# Designing a minibinder against a DUF4252 protein

The surface covered by this binder had two parts: a helix carrying acidic and nonpolar side chains, and a set of strands and loops with exposed hydrophobic residues. It belonged to a DUF4252 domain-containing protein from Sphingobacteriaceae, and the sequence used may represent just one domain.

Target sequence: MKVLISFLLLILSTSLRAQESIPKDYNKDIRYIQSFIADLADENKAIDIILSQYLIVENPSDEIYDYLEVSLQEVRINLMAKNLKEIEYIPYNKMPKKEIRDIDPEDLDTDNMYFLQYRKRQMLAVYLENDKVGSLTLVSKGNNLAHFVLY

Starting minibinder, 64 residues: MKSFLERIVESFIKYPSTWNFFVFKKNGKRYKLYKAKNGVYLINLDTGEEKYLSDEEIIEILRQ

Structure prediction before any mutation:
């Protein structure tokens, strides 16, 4: 009986460690981004509703909201010619290294970065934070590096 | 001090191509910056008018 109890505790301990080492399941995040893209492609969905539903804006200003409104409208326009089922949603950690070596994550969690491609061409980069879009703005910062800019 | 748009557009102009185009709105007008081989073009998204601008000209638009 004592040996059996010790063995069960050992099995439980190893199961907990295996759960901690399980690779991140990106599918939840990808489904969320797919919803964002589907709403952007829906011309009946107002851009300001999509903005309020999906984006984190920590430093609100008229300038930032005007920028985001125009940016989301431009994404919508670019989606009009695309088959949404052909969009690839690639986590940072599954990207070819040569395509992301110039991205500086800074303090951001790379497990929350996703790159959207259409027919092998980059169309959008998305950083998720707290189950919302923290950034869709990837810009150069010098030294041949790019970074996400938050709002 | 520089505004959000001024900082981001300066970074876009000054350094190698980013992953995205850059769009913005100023004084009710919607613009798109496009990096081409010979510099940066500005497109007025409401009229379709395109013109080549210097870095200084682009920054001046943002400061208006």
């Amino acid at each position: 009986m004592k040996v059996l109890i010790s063995f069960l505790l050992l099995i439980l301990s190893t199961s907990l460690r295996a759960q901690e080492s399980i690779p991140k399941d990106y599918n939840k995040d990808i489904r969320y981004i797919q919803s964002f893209i589907a709403d952007l492609a829906d011309e009946n969905k107002a851009i300001d509703i999509i903005l309020s539903q999906y984006l984190i804006v920590e430093n609100p200003s008229d300038e930032i909201y005007d920028y985001l409104e125009v940016s989301l409208q431009e994404v919508r326009i670019n989606l009009m010619a695309k088959n949404l089922k052909e969009i690839e949603y690639i986590p940072y950690n599954k990207m070819p290294k040569k395509e992301i070596r110039d991205i500086d994550p800074e303090d951001l969690d790379t497990d929350n970065m996703y790159f959207l491609q259409y027919r092998k061409r980059q169309m959008l980069a998305v950083y998720l934070e707290n189950d919302k879009v923290g950034s869709l703005t990837l810009v150069s910062k010098g030294n041949n590096l790019a970074h996400f800019v938050l709002y | 001090m520089k505004s959000f748009l001024e900082r981001i557009v300066e970074s876009f102009i000054k350094y190698p191509s980013t992953w995205n185009f850059f769009v913005f709105k100023k004084n009710g007008k919607r613009y798109k910056l496009y990096k081409a081989k010979n510099g940066v073009y500005l497109i007025n998204l409401d009229t379709g008018e395109e013109k080549y601008l210097s870095d200084e000209e682009i920054i001046e638009i943002l400061r208006q």

Every structure and binding effect here was computed, and none was measured. The starting binder could not be placed reliably on the target. Each variant was built from the working design, meaning the best one so far, and compared with it. All swaps were in the binder.

## I8A, L53K and D55N

When I8A, L53K and D55N were introduced, the predicted complex was tighter. The binder now had a defined position, with A8 in its first helix grazing target V139. Neither K53, in a loop, nor N55, in the second helix, made a lasting contact. A smaller side chain at position 8 may have helped the helix settle, but the swaps were not separated. This variant became the working design.

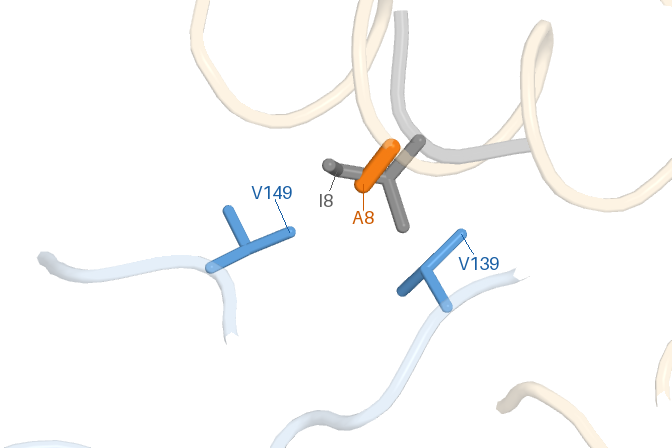
I8A near target V139 and V149, with the old side chain in gray, the new one in orange and target residues in blue. Only one of the repeated predictions is pictured each time, with dashes for its possible hydrogen bonds; the discussion ignores those that don't recur across predictions.

## S11T and T18V

For the S11T and T18V variant, predicted binding deteriorated, and the binder's placement became uncertain. Helix residue S11 had brushed target V139 and S140, while loop residue T18 had lain lightly against target D102. Threonine added a branch that helices accommodate less readily, and valine removed a hydroxyl, but such faint contacts did not explain the loss.

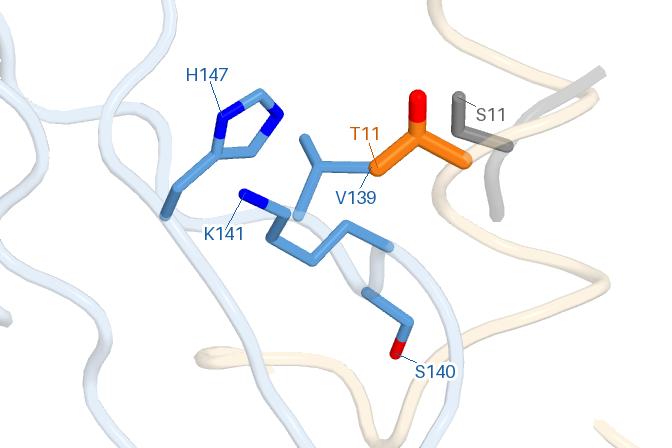
S11T, laid onto the earlier pose, with target V139, S140, K141 and H147.

## Y15L and W19S

Together, Y15L and W19S greatly impaired modelled binding, leaving no dependable arrangement. Both sat in the loop after the first helix. Y15 had rested on target S140, K141 and G142. W19 had hydrogen-bonded to target D102 and nestled among I103, F115, Q122 and L138. Losing both rings probably removed much buried surface, since serine in particular cannot fill the space of a tryptophan.

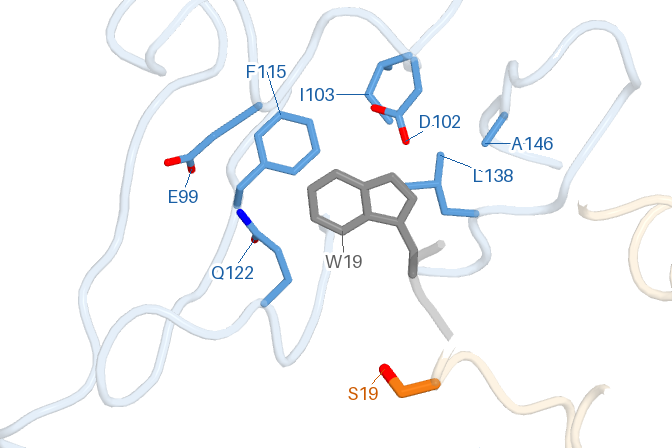
W19S, laid onto the earlier pose, with target D102, I103, F115, Q122 and L138.

## F24I and K32E

Under F24I and K32E, predicted affinity went down sharply, and the docking became unreliable. F24, on the first strand, had only skimmed target V70. K32, on the second, had formed a salt bridge with target E74. Reversing that charge would put two carboxylates close together, a plausible cause, although F24I may also have contributed.

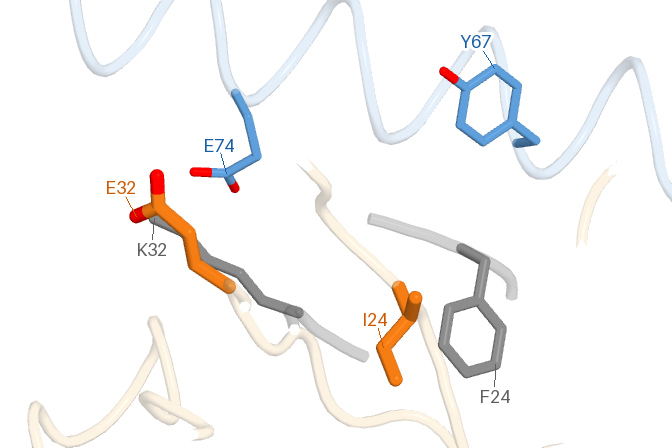
K32E and F24I with target Y67 and E74.

## A8L, T18V and K32R

When A8L, T18V and K32R were introduced, the modelled complex was about as tight as before, although the binder shifted. L8 reached target Y67, T137 and V149, where alanine had only grazed V139. V18 lost the light contact with target D102, and R32 kept the salt bridge to target E74, as expected of another positive side chain. The extra nonpolar contact brought no net gain, so the working design stayed.

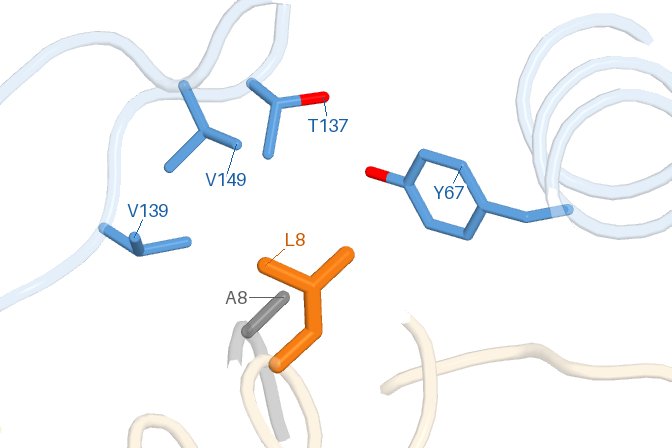
A8L with target Y67, T137, V139 and V149.

## P16A, W19D and N20D

For the P16A, W19D and N20D variant, predicted binding deteriorated severely, with no settled position on the target. In the binder's loop, P16 had been marginally in contact with target S140 and N144, and N20 with M123 and L138. The larger change was probably W19D, which offered a small, charged group to a mostly hydrophobic patch beside the acidic target D102. Removing proline may also have loosened the loop.

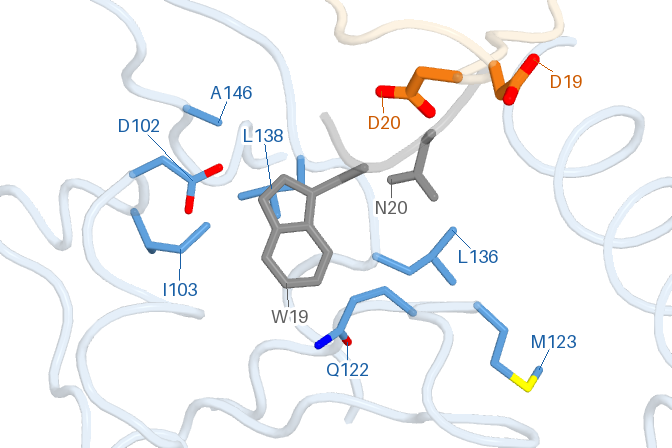
W19D and N20D, laid onto the earlier pose, with target D102, I103, Q122, M123 and L138.

## S3L, P16Q and W19I

The combination of S3L, P16Q and W19I impaired computed binding and left the placement in doubt. S3, just before the first helix, had hydrogen-bonded to target E63, which a leucine side chain cannot do. Glutamine replaced the rigid P16 near target S140. Isoleucine kept position 19 hydrophobic but lacked tryptophan's broad ring and its donor for target D102, so hydrophobicity alone may not have been enough.

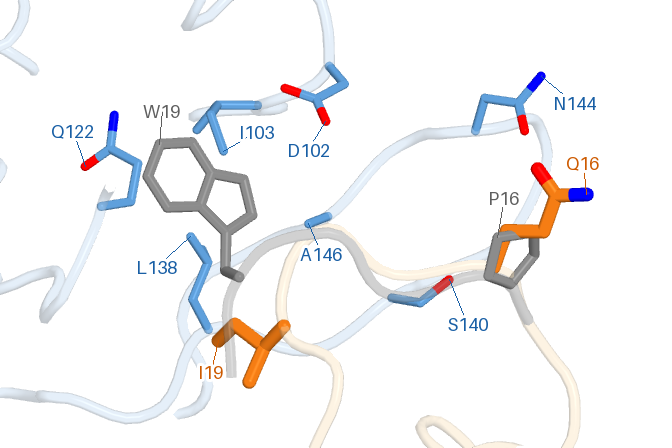
W19I and P16Q with target D102, I103, Q122, L138, S140 and N144.

## F4Y and F12Y

Under F4Y and F12Y, predicted affinity went down, and no reliable complex emerged. Each swap added a hydroxyl to a ring in the first helix. F4 had been tucked against target I64, Y67, V149 and Y151, whereas F12 had merely brushed V139. A hydroxyl in the nonpolar surroundings of position 4 might have been crowded or left without a partner.

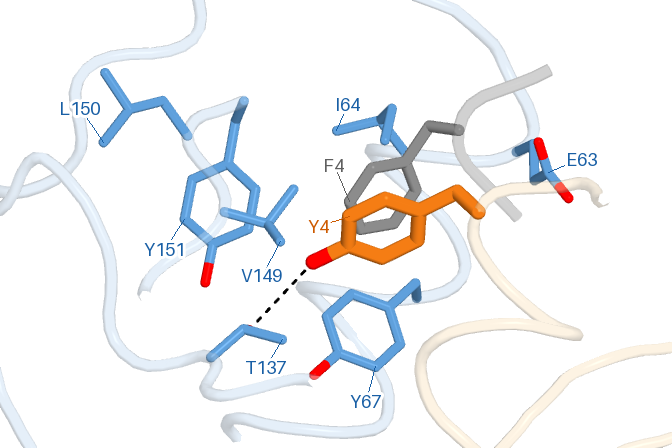
F4Y with target I64, Y67, V149 and Y151.

## W19D, V23P and K32R

When W19D, V23P and K32R were introduced, the predicted complex was weaker and its geometry uncertain. V23, on the first strand, had lain across target V70, S71 and E74. Arginine had already preserved the salt bridge to target E74 in another variant. The loss of W19 from its hydrophobic patch was again a likely cause, but proline's effect could not be separated out.

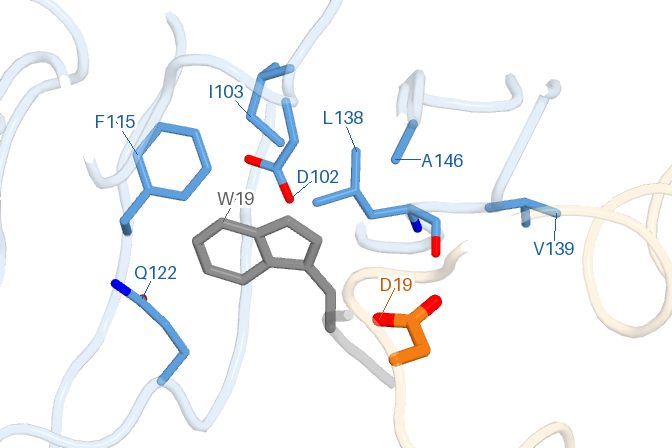
W19D, laid onto the earlier pose, with target D102, I103, F115, Q122 and L138.

## S3R and F4T

For the S3R and F4T variant, modelled binding deteriorated greatly, and the binder had no well-defined position. Arginine could in principle have paired with target E63, the partner of S3. Threonine, however, was probably too small and polar to replace F4 against target I64, Y67, V149 and Y151.

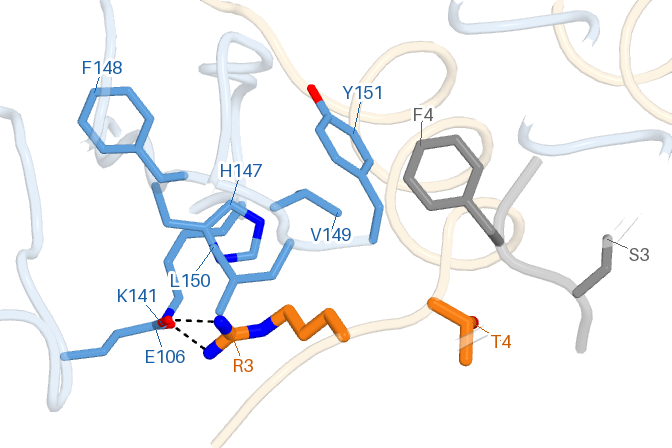
F4T and S3R with target H147, F148, V149, L150 and Y151.

## F4M, F12I and F21L

Taken together, F4M, F12I and F21L strongly impaired predicted binding, and the docking was no longer trustworthy. All three stayed hydrophobic but gave up a flat ring. F4 had filled the patch around target Y67, F12 had skimmed V139, and F21, on the first strand, had leaned on E74. The rings may have mattered for their fit to the target, for the binder's own fold, or for both.

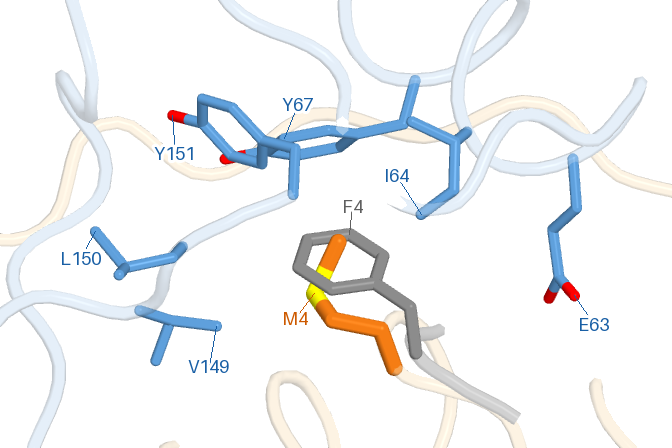
F4M with target I64, Y67, V149 and Y151.

## A8Q and V23P

Under A8Q and V23P, predicted affinity went up substantially. Q8 lay against target V149, replacing alanine's faint contact with V139. P23 rested on target S71 alone, giving up valine's contacts with V70 and E74. Elsewhere, new hydrogen bonds involving backbone atoms linked binder F4 to target E63, and binder S11 and F12 to target S140. Binder K32 no longer pressed against E74 but kept its salt bridge.

The gain may therefore have come from better seating of the whole helix, with glutamine supplying reach and proline stiffening the strand. Neither swap was tested alone. Both were carried into the new working design.

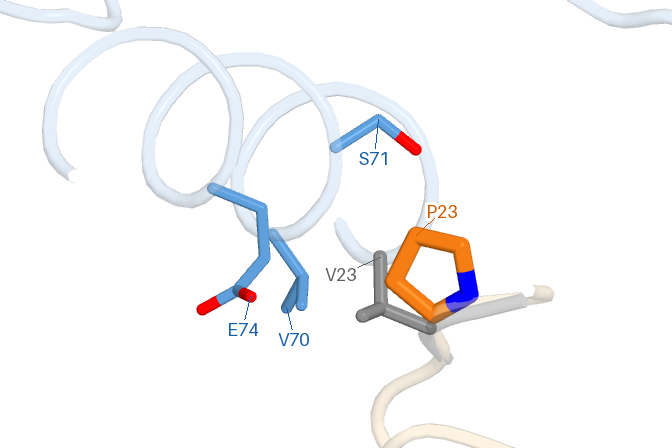
V23P with target V70, S71 and E74.

## Y15I and F22S

When Y15I and F22S were introduced, the modelled complex was much weaker and could not be positioned with confidence. Y15 had covered target S140 through G142, with a backbone hydrogen bond to S140. F22, on the first strand, had contacted both target Y67 and V139, spanning the two parts of the site. Smaller side chains probably left these surfaces poorly covered.

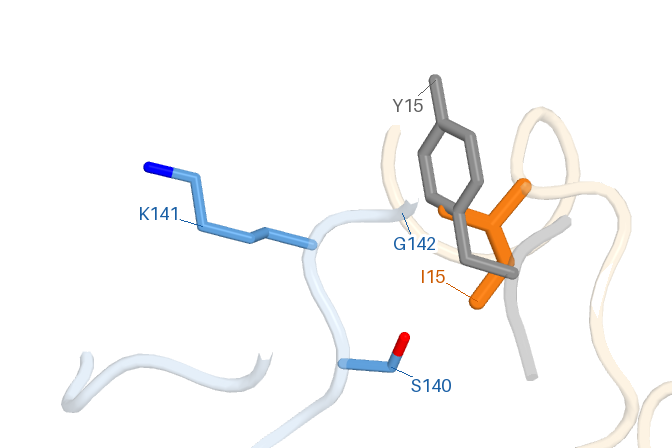
Y15I with target S140, K141 and G142.

## F22L and K25L

For the F22L and K25L variant, predicted binding deteriorated sharply, leaving the arrangement unresolved. K25, also on the first strand, had laid its hydrocarbon stem along target V70 and formed a salt bridge with D66. Leucine could imitate the stem but not the charge. At position 22, it offered less surface than phenylalanine to target Y67 and V139. Either loss could have mattered.

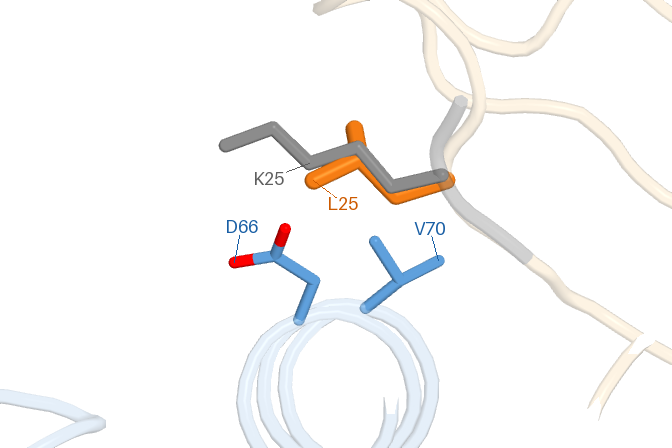
K25L with target D66 and V70.

## F4L, K25R and L45M

Though chemically conservative, F4L, K25R and L45M greatly impaired computed binding, and no clear placement remained. Arginine retained the charge that had paired with target D66, and methionine kept a nonpolar side chain where loop residue L45 had met target E74. Removing the F4 ring from beside target Y67 and Y151 was a suspect, consistent with the earlier swaps there.

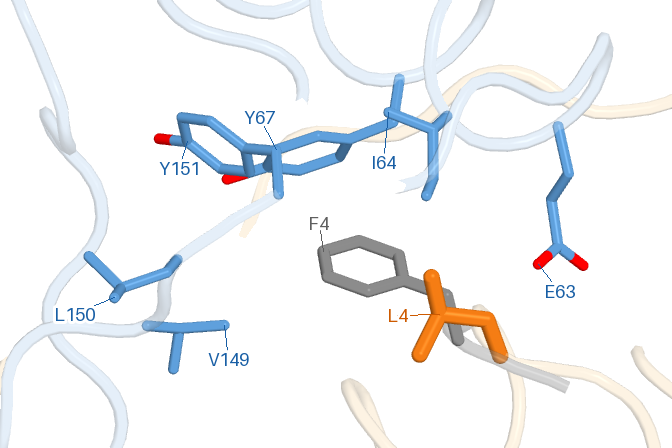
F4L, laid onto the earlier pose, with target I64, Y67, V149 and Y151.

## L5I and P16R

Under L5I and P16R, predicted affinity went down steeply, although the binder still had a defined position. I5, in the first helix, kept leucine's contacts with target E63 and added Y67. R16 gained a backbone hydrogen bond to target S140, and binder R30 gained a hydrogen bond to Q73. However, binder S11 and F12 lost their backbone hydrogen bonds to S140, and Y15 no longer rested on it. The new contacts apparently did not compensate for disturbing this network.

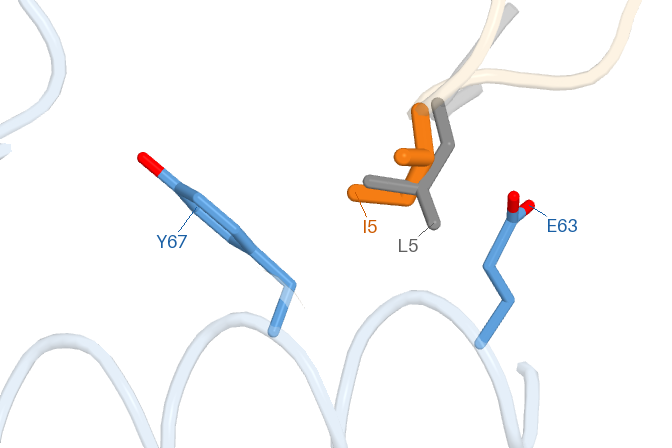
L5I with target E63 and Y67.

## F4A, Y15F and R30K

When F4A, Y15F and R30K were introduced, the predicted complex was far weaker, with no reliable geometry. Alanine would have largely vacated the F4 patch around target Y67, probably the greatest disturbance. Y15F kept the ring that had covered target S140 through G142 but removed its hydroxyl. R30K shortened a second-strand side chain that had lain on target V70.

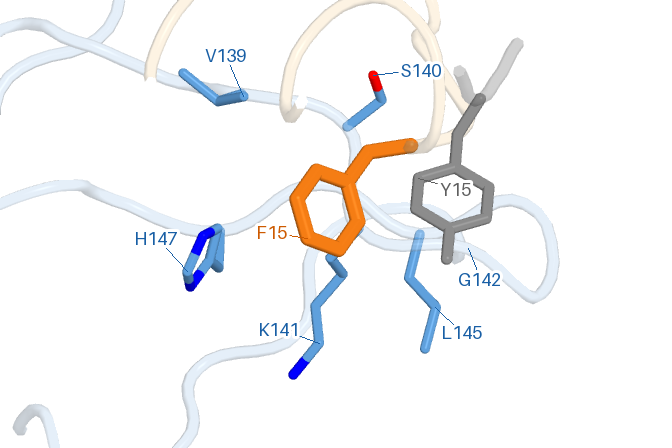
Y15F, laid onto the earlier pose, with target S140, K141 and G142.

## The final design

The best design overall was the A8Q and V23P variant, which differed from the start by I8Q, V23P, L53K and D55N. Its interface was modelled with confidence, and its predicted binding was far better than that of the starting binder.

Final sequence: MKSFLERQVESFIKYPSTWNFFPFKKNGKRYKLYKAKNGVYLINLDTGEEKYKSNEEIIEILRQ

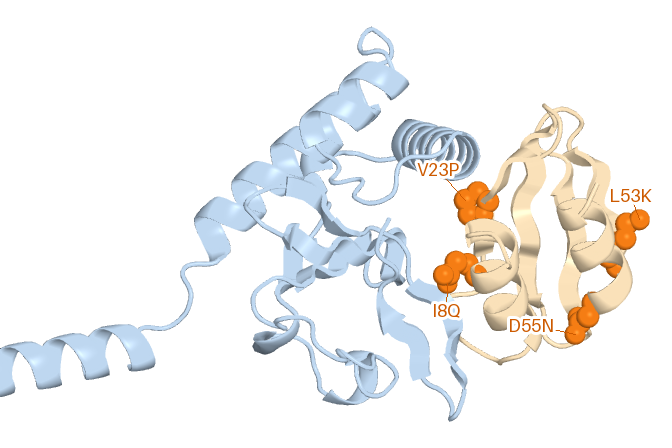
The final complex, with the target in pale blue, the binder in pale orange and side chains that differ from the start as orange spheres.

## What this target wants from a binder

The predictions favored aromatic side chains on both parts of the site: binder F4 against target I64, Y67, V149 and Y151; W19 among I103, F115, Q122, L124, A125 and L138; Y15 over S140 through G142; and F22 between Y67 and V139. Every variant that replaced one of these fared worse, although each also carried other swaps.

Around those rings, the models favored positive charges at binder positions 25 and 32, facing target D66 and E74. They also favored hydrogen bonds from binder residues 3 to 5 to target E63, and from residues 11, 12 and 15 to target S140. Q8 and P23 were favored as a pair.

The changes to avoid, by these predictions, were shrinking the aromatic residues or making them more polar, removing or reversing the salt-bridging charges, and adding contacts at the expense of the network around target S140.